# A nanobody against a Bacillota DUF2262 domain-containing protein

Target sequence: MSNIKYNEKEEAYELPYKLWDTSQTVRFYVESEEEIMKHLSVIAQKLAKLDGSRQHIAEQIIDDGFYEGSDAEALAKVLELRNVYVDLDDEDIVVCFETGTDDGYMKDFISVELFADMFEIIDWVNS

Starting nanobody (VHH): QVQLQESGGGLVQPGGSLRLSCAASGTDIKKSALGWYRQAPGKERELVASIIRFRYKKYAESVEGRFTISRDNVKNTLYLQMNSLKPEDTAMYYCRDLRTRSWGQGTQVTVSS

Computed backbone of the complex, before any changes:
């Protein structure tokens, strides 16, 4: 864990992690490094699920009406991982990322949240 | 069905404070994605502040340092503490559930000397 950094502005720890063949900075909203280590196996499992779910996430975005096209494979290729983070409270762990741009492929900025083995969409209303 | 009811708006002088409340039903606020939005006359609705599930919070740059979002899990109520209010904060303020896309009916905040 020699590459853990603390982001003072975000009050969160940061680790590099490879997601969708790119290096991402994953931010951890936790009180201490010990909370990361305590839940490391579950965090790793959720990050691995996110990494393997790019196509499924694109399909869900289309099904929920956030993308005007119907081609999930095309959407999956352009999906961006922004602000990838882990949030936790006692026994509950969520992994989340933000996606969509003003010039982009999507109607709204959204977050895609992995909680309890389910992907849910958070709509920020980009007006 | 998620239902959201805002209260606490009013008329206040510049530099003053208000606390908005959003009473929620049909959702557990502790694990919800909730936010405050505002719409000034002639402008589009914009995000003011949000709290996503546990510790993650997001603020518009224009209110950072002045506004604080919080919640009371026992009362199932979301709050927006608004300090150092400016005339530009004048708007209708809405509570929103970002997962279900449900809106409250709004509460008016007017900042005028």
């Amino acid at each position: 864990m020699s590459n853990i950094k603390y982001n003072e502005k975000e009050e969160a720890y940061e680790l590099p992690y490879k997601l969708w063949d790119t290096s991402q900075t994953v931010r951890f909203y936790v009180e201490s490094e010990e909370e990361i280590m305590k839940h490391l196996s579950v965090i790793a499992q959720k990050l691995a699920k996110l990494d393997g779910s790019r196509q499924h996430i694109a399909e869900q975005i289309i099904d929920d009406g956030f993308y005007e096209g119907s081609d999930a494979e095309a959407l999956a290729k352009v999906l961006e991982l922004r602000n990838v983070y882990v949030d936790l409270d006692d026994e509950d762990i969520v992994v989340c990322f933000e996606t969509g741009t003003d010039d982009g492929y999507m109607k709204d900025f959204i977050s895609v949240e992995l909680f309890a083995d389910m992907f849910e969409i958070i709509d920020w209303v980009n007006s | 069905q998620v239902q959201l009811q805002e209260s606490g708006g009013g008329l206040v002088q510049p530099g003053g404070s208000l606390r908005l409340s959003c009473a929620a039903s049909g959702t557990d606020i502790k694990k919800s994605a909730l936010g405050w939005y505002r719409q000034a006359p002639g402008k589009e609705r914009e995000l003011v502040a949000s709290i996503i599930r546990f510790r993650y919070k997001k603020y518009a740059e224009s209110v950072e340092g002045r506004f604080t979002i919080s919640r009371d899990n026992v009362k199932n109520t979301l709050y927006l503490q608004m300090n150092s209010l400016k005339p530009e904060d004048t708007a209708m303020y809405y509570c929103r559930d970002l997962r279900t896309r449900s809106w409250g009916q709004g509460t008016q905040v007017t900042v005028s000397s």

The site is a largely acidic surface of strands and neighboring loops. The binder's CDR2 lies near target Tyr85 to Val94, while CDR3 and part of the framework meet the target strand from Glu120 to Val125. Residues are numbered sequentially along each chain, not by an antibody scheme.

None of these binders has been made or tested; all structures and binding effects are computed. Each design is built from and compared with the reference, the best design so far.

## CDR2 and CDR3 along the target strands

Under Arg53→Val + Phe54→Tyr + Arg99→Ser, predicted binding is much worse. In the starting binder, both arginines form salt bridges with target Glu113 and Glu120, and Phe54 rests against target Asp87 to Asp89, Asp92 and Val94. The variant cannot be placed reliably on the target. Removing positive charge beside the glutamates is a plausible cause, but the edits cannot be judged separately.

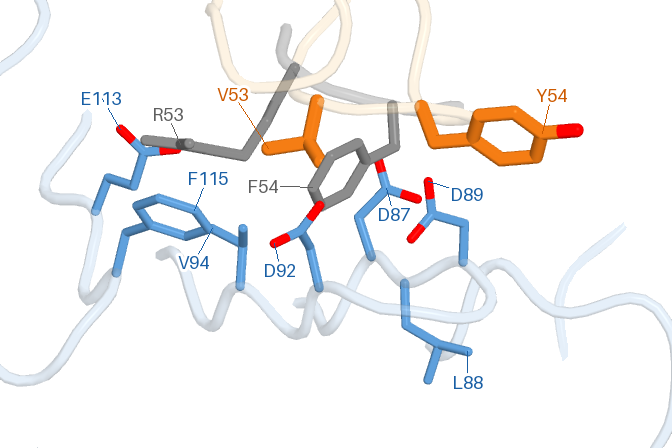
Phe54→Tyr and Arg53→Val near target Asp87, Val94, Glu113 and Phe115, with old side chains gray, new ones orange and target residues blue, as in all close-ups. Dashes in these pictures mark polar contacts in a single prediction; some don't hold up in repeat predictions, and the text doesn't count them.

With Leu98→Arg, modelled binding worsens sharply. The binder's leucine lies against target Ile122, Asp123 and Trp124, and its backbone hydrogen-bonds to that of Asp123. With arginine, no dependable binding arrangement emerges. A charged group probably suits this partly hydrophobic spot poorly, despite the acidic surroundings.

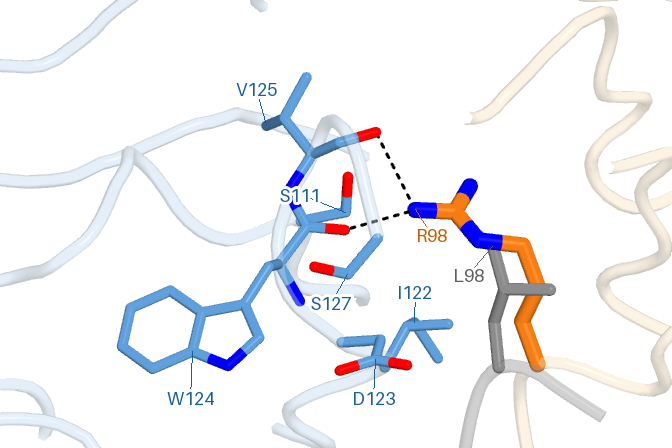
Leu98→Arg beside target Ile122, Asp123, Trp124 and Val125.

Given Leu98→Met, predicted binding rises, and this design becomes the reference. Methionine keeps the same target neighbors and backbone hydrogen bond, while binder Arg101 gains a hydrogen bond to the backbone of target Asp64. A flexible, unbranched hydrophobic chain may settle against the strand more easily than leucine.

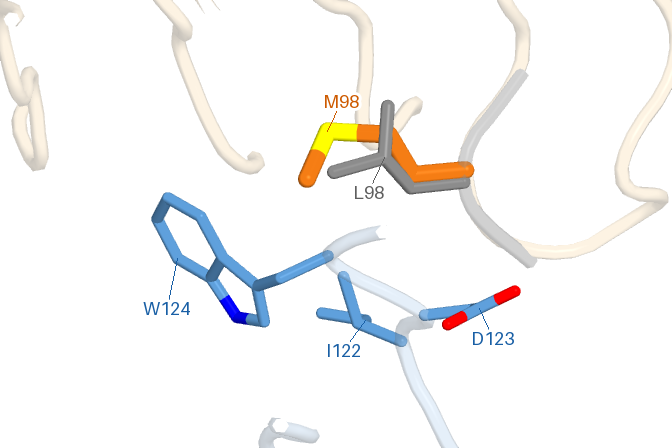
Leu98→Met beside target Ile122, Asp123 and Trp124.

## Around target Ile122, Glu113 and Phe66

Swapped into the reference, Ala33→Thr severely impairs computed binding. Both side chains touch target Ile122, but with threonine the binder's Ile52 loses Ile122, Met98 no longer rests against target Asp123, and Arg101 loses its bond to target Asp64. The larger, branched residue seems to nudge its neighbors out of place.

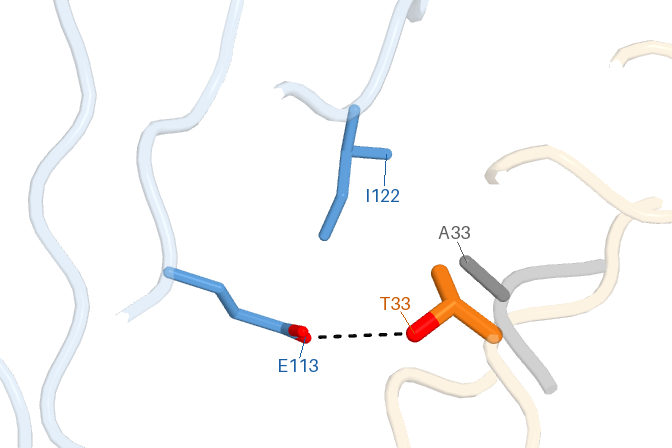
Ala33→Thr near target Glu113 and Ile122.

Arg53→Phe weakens predicted binding. The ring still touches target Val94 and Glu113, but the contact with Phe115 and the salt bridges to Glu113 and Glu120 are gone. Binder Phe54 also loses target Val94, though Tyr37 gains contact with target Trp124. Hydrophobic bulk apparently does not make up for the lost charge pairing.

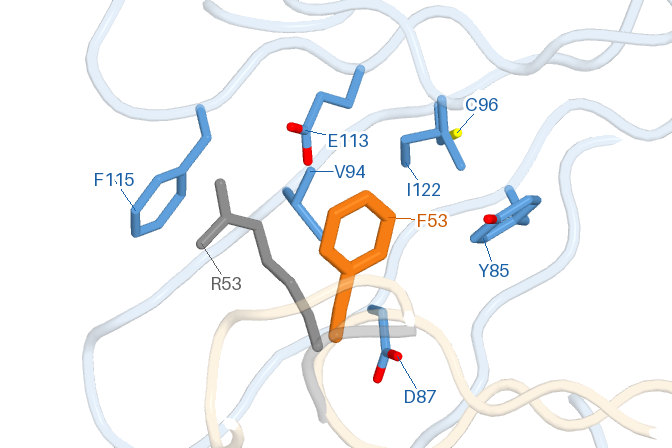
Arg53→Phe among target Val94, Glu113 and Phe115.

The Arg101→Lys form of the binder is expected to grip the target less tightly. Lysine keeps the contact with target Phe66 but loses Asp123 and the hydrogen bond to the Asp64 backbone; binder Tyr37 again picks up target Trp124. Since the charge is unchanged, the reach and hydrogen bonding of arginine's broad guanidinium group probably matter.

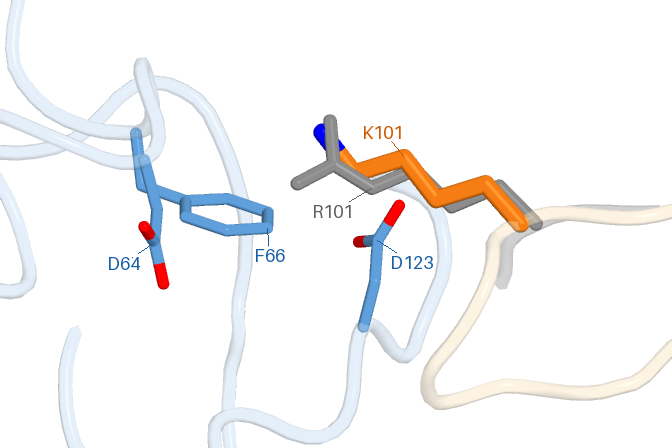
Arg101→Lys near target Asp64, Phe66 and Asp123.

## CDR2 and its neighbors

Under Tyr56→Ala, modelled binding is far worse. The binder's tyrosine touches target Tyr29, Tyr85 and Trp124 and hydrogen-bonds to target Asn83 and Glu98. Alanine retains Tyr29, Tyr85 and a backbone bond to target Asp87, but loses Trp124 and the side-chain hydrogen bonds. Binder Arg55 also loses its salt bridge to target Glu31, while Arg101 trades its Asp64 bond for a salt bridge to Asp123. The tyrosine appears to tie aromatic and polar parts of the site together.

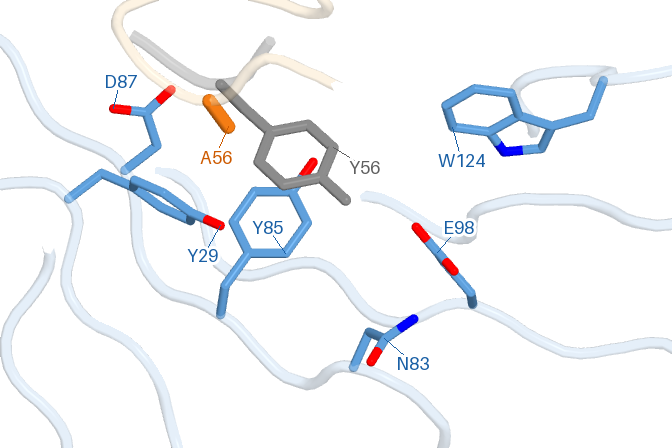
Tyr56→Ala among target Tyr29, Asn83, Tyr85, Glu98 and Trp124.

With Ile29→Val + Ile52→Glu + Phe54→Arg, predicted binding worsens greatly. In the reference, binder Ile29 makes no lasting target contact, Ile52 lies against target Ile122 and Trp124, and Phe54 covers the region around target Asp87. The variant's position on the target is uncertain. Charging the hydrophobic positions 52 and 54 may be responsible, though no single edit can be blamed.

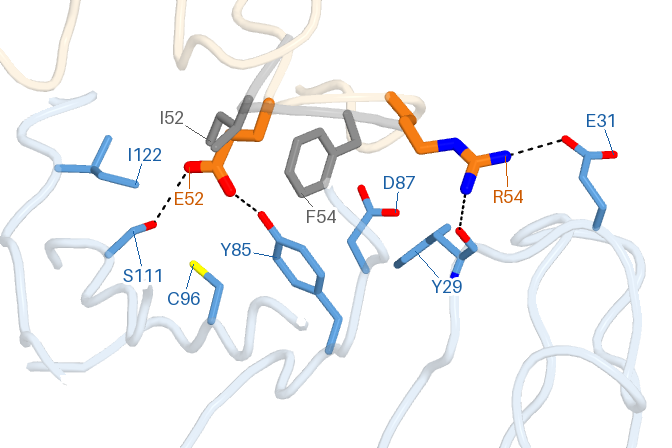
Phe54→Arg and Ile52→Glu near target Tyr85, Asp87 and Ile122.

Given Arg55→Leu + Tyr56→Glu + Arg99→Leu, computed binding drops steeply, and again the complex cannot be modelled with confidence. In the reference, binder Arg55 pairs with target Glu31 and hydrogen-bonds to the backbones of target Tyr29 and Leu88, while Arg99 pairs with Glu113 and Glu120. Together the edits remove these arginines and the Tyr56 ring and add an acid, a likely mismatch for an acidic surface.

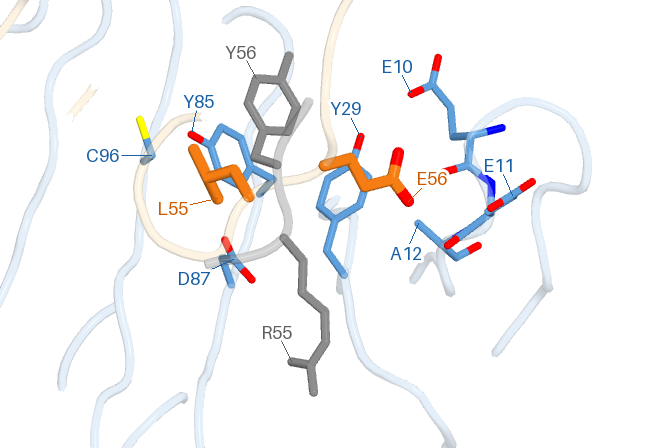
Arg55→Leu and Tyr56→Glu, laid onto the reference's pose, near target Tyr29, Tyr85 and Asp87.

Applied to the reference, Lys31→Tyr + Ile52→Glu + Met98→Leu badly impairs predicted binding. Binder position 31 exchanges a salt bridge with target Asp92 for contact with Phe115. Glu52 keeps target Trp124 and hydrogen-bonds to Tyr85, but loses Ile122 and sits close to the like-charged Glu113. Leu98 no longer rests against target Asp123, and binder Lys30 loses its salt bridge to Asp89. Repulsion and lost ion pairs could both contribute.

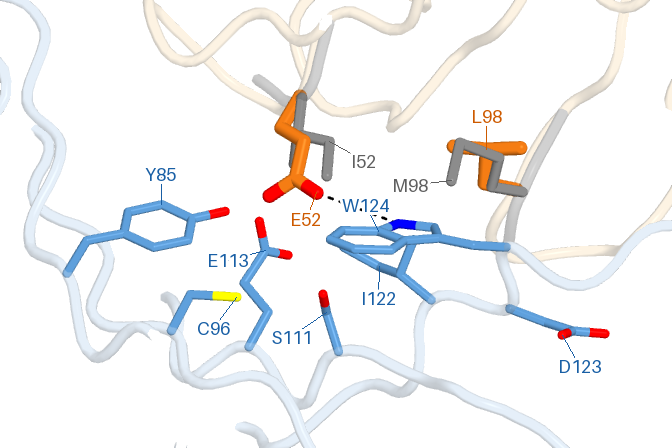
Ile52→Glu and Met98→Leu near target Tyr85, Glu113, Ile122 and Trp124.

## CDR1 and the face toward target Glu120 to Val125

Ser32→Ala strengthens predicted binding and is carried into the reference. Neither residue has a persistent contact with the target, so contacts do not explain the gain. An effect on the shape of CDR1 is possible.

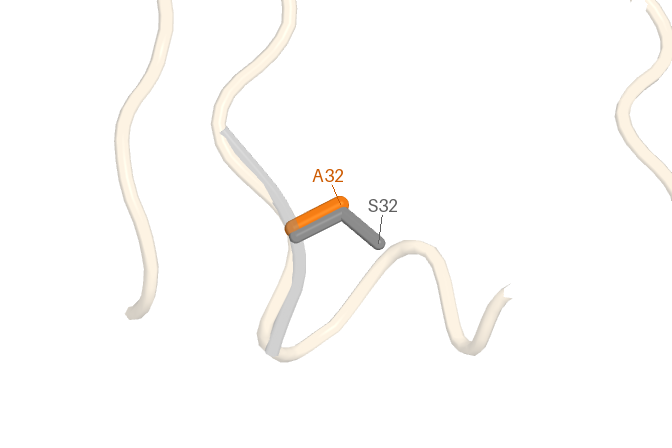
Ser32→Ala, with no target residue close enough to be drawn.

The Ser50→Gly + Arg96→Tyr + Arg99→Ile form is predicted to grip the target more tightly, and all three edits join the reference. Gly50 only grazes target Trp124, which the serine lay against. Tyr96 replaces a salt bridge to target Asp123 with a hydrogen bond and keeps Val125. Ile99 gives up the salt bridges to target Glu113 and Glu120 and simply leans on Glu120. Binder Leu47 gains target Ser127 and Phe54 gains Phe115, while Arg53 loses Val94.

No edit can take the credit alone. Still, in this combination the arginines at 96 and 99 are dispensable, perhaps because Arg53 continues to pair with both glutamates.

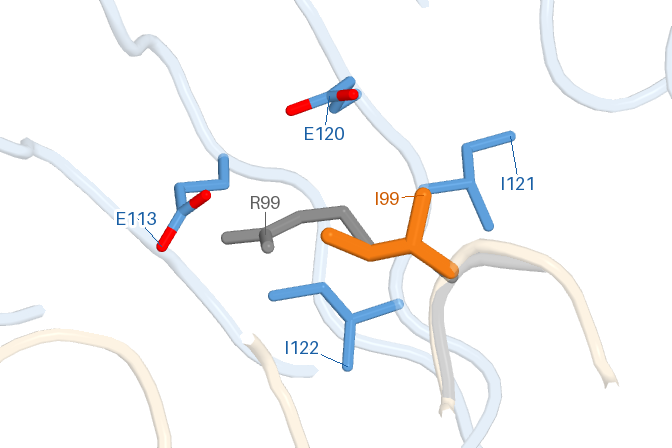
Arg99→Ile near target Glu113, Glu120 and Ile122.

## Target Glu113, Glu120 and the Ile122 to Trp124 strand

Under Arg53→Tyr, computed binding is much worse. Tyrosine touches target Val94, Glu113 and Phe115 but cannot form the salt bridges, and binder Leu47 loses target Ser127. As with phenylalanine, a ring seems a poor substitute for the charge. The penalty may be larger now because Arg99 is no longer there to pair with the same glutamates.

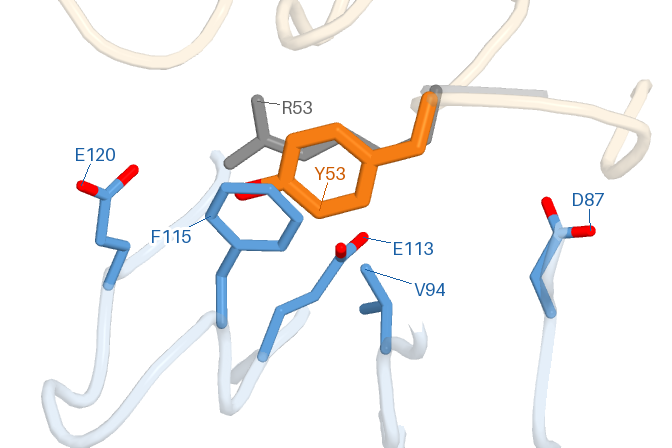
Arg53→Tyr among target Val94, Glu113, Phe115 and Glu120.

With Ile99→Leu, predicted binding holds at about the same level, and the reference keeps isoleucine. The side chain's contact moves from target Glu120 to Ile122, and binder Tyr56 loses its backbone bond to target Asp87. Position 99 seems to accept either aliphatic shape.

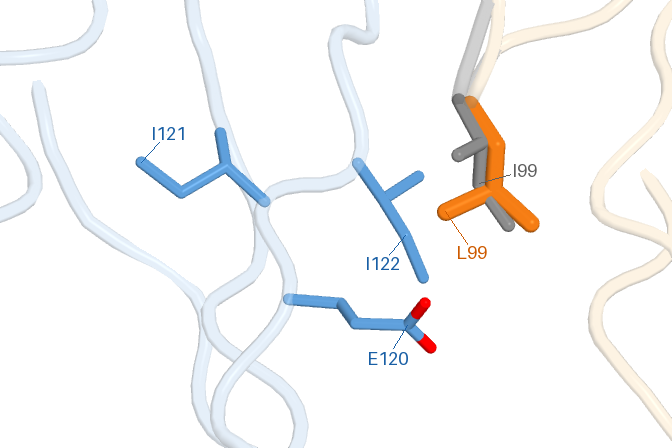
Ile99→Leu beside target Glu120, Ile121 and Ile122.

Given Ile52→Phe + Tyr56→Phe + Met98→Phe, modelled binding drops sharply. Phe52 keeps target Ile122 and Trp124. Phe56, lacking a hydroxyl, loses the bonds to target Asn83 and Glu98, and also leaves Trp124. Phe98 loses target Asp123, including the backbone hydrogen bond. Binder Ala33 parts from Ile122, and the hydrogen bond from Tyr37 shifts from the Trp124 backbone to that of Val125. Crowding and lost hydrogen bonds are both plausible causes, and this design cannot separate them.

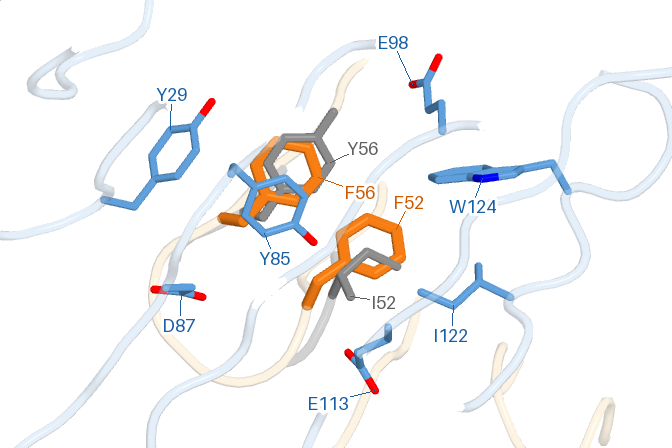
Tyr56→Phe and Ile52→Phe near target Tyr85, Glu98, Ile122 and Trp124.

Introduced into the reference, Met98→Lys greatly impairs predicted binding. Lysine still lies along target Ile122 to Trp124, but the backbone bond to Asp123 is lost. Binder Tyr96 and Arg101 also lose interactions with Asp123, and Phe54 loses target Phe115. As with arginine, a charge at this position probably unsettles the fit of CDR3 against the strand.

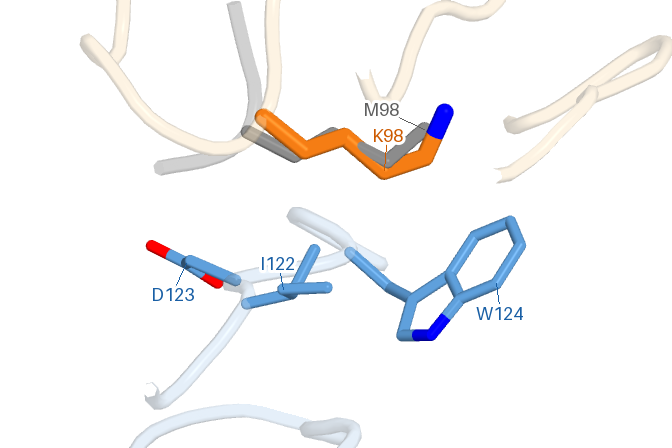
Met98→Lys beside target Ile122, Asp123 and Trp124.

## The resulting binder

The best design carries Ser32→Ala + Ser50→Gly + Arg96→Tyr + Leu98→Met + Arg99→Ile. It is predicted to bind far better than the starting nanobody, and its interface is modelled with confidence.

Final sequence: QVQLQESGGGLVQPGGSLRLSCAASGTDIKKAALGWYRQAPGKERELVAGIIRFRYKKYAESVEGRFTISRDNVKNTLYLQMNSLKPEDTAMYYCYDMITRSWGQGTQVTVSS

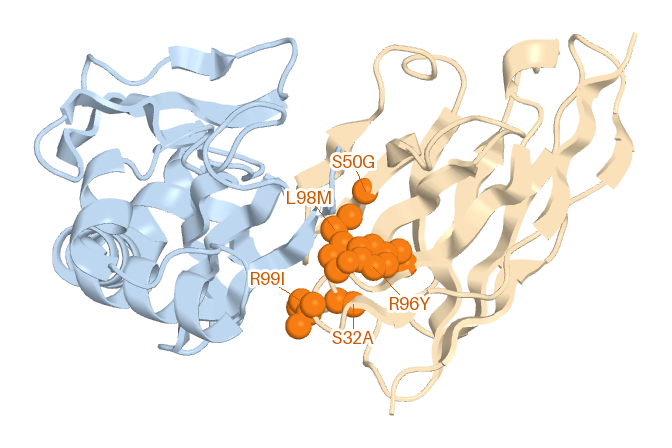
The whole final complex, with the target pale blue, the binder pale orange and side chains that differ from the start as orange spheres.

## What this target wants

The predictions favor a close, uncharged fit along target Ile122 to Trp124. That means a small alanine at binder position 33 and methionine at 98, whose backbone bonds to Asp123. Ile52 sits alongside them, though it is only ever changed together with other residues.

Around this patch, they favor specifically placed polar groups: binder Arg53 for target Glu113 and Glu120, Tyr56 for target Asn83, Glu98 and the nearby aromatics, and Arg101 for Phe66 and Asp123. Binder Lys31, Phe54 and Arg55 also contact the target in the final model, but their individual worth is untested. Ala32 helps without a steady contact, Gly50, Tyr96 and Ile99 help as a set, and leucine serves about as well at 99.

The predictions argue against a positive charge at binder position 98, threonine at 33, aromatic rings at 53, alanine at 56 and lysine at 101. An acid at 52 or 56 is also suspect, on the evidence of combined edits. Although the target is acidic, positive charge appears to pay only at particular positions.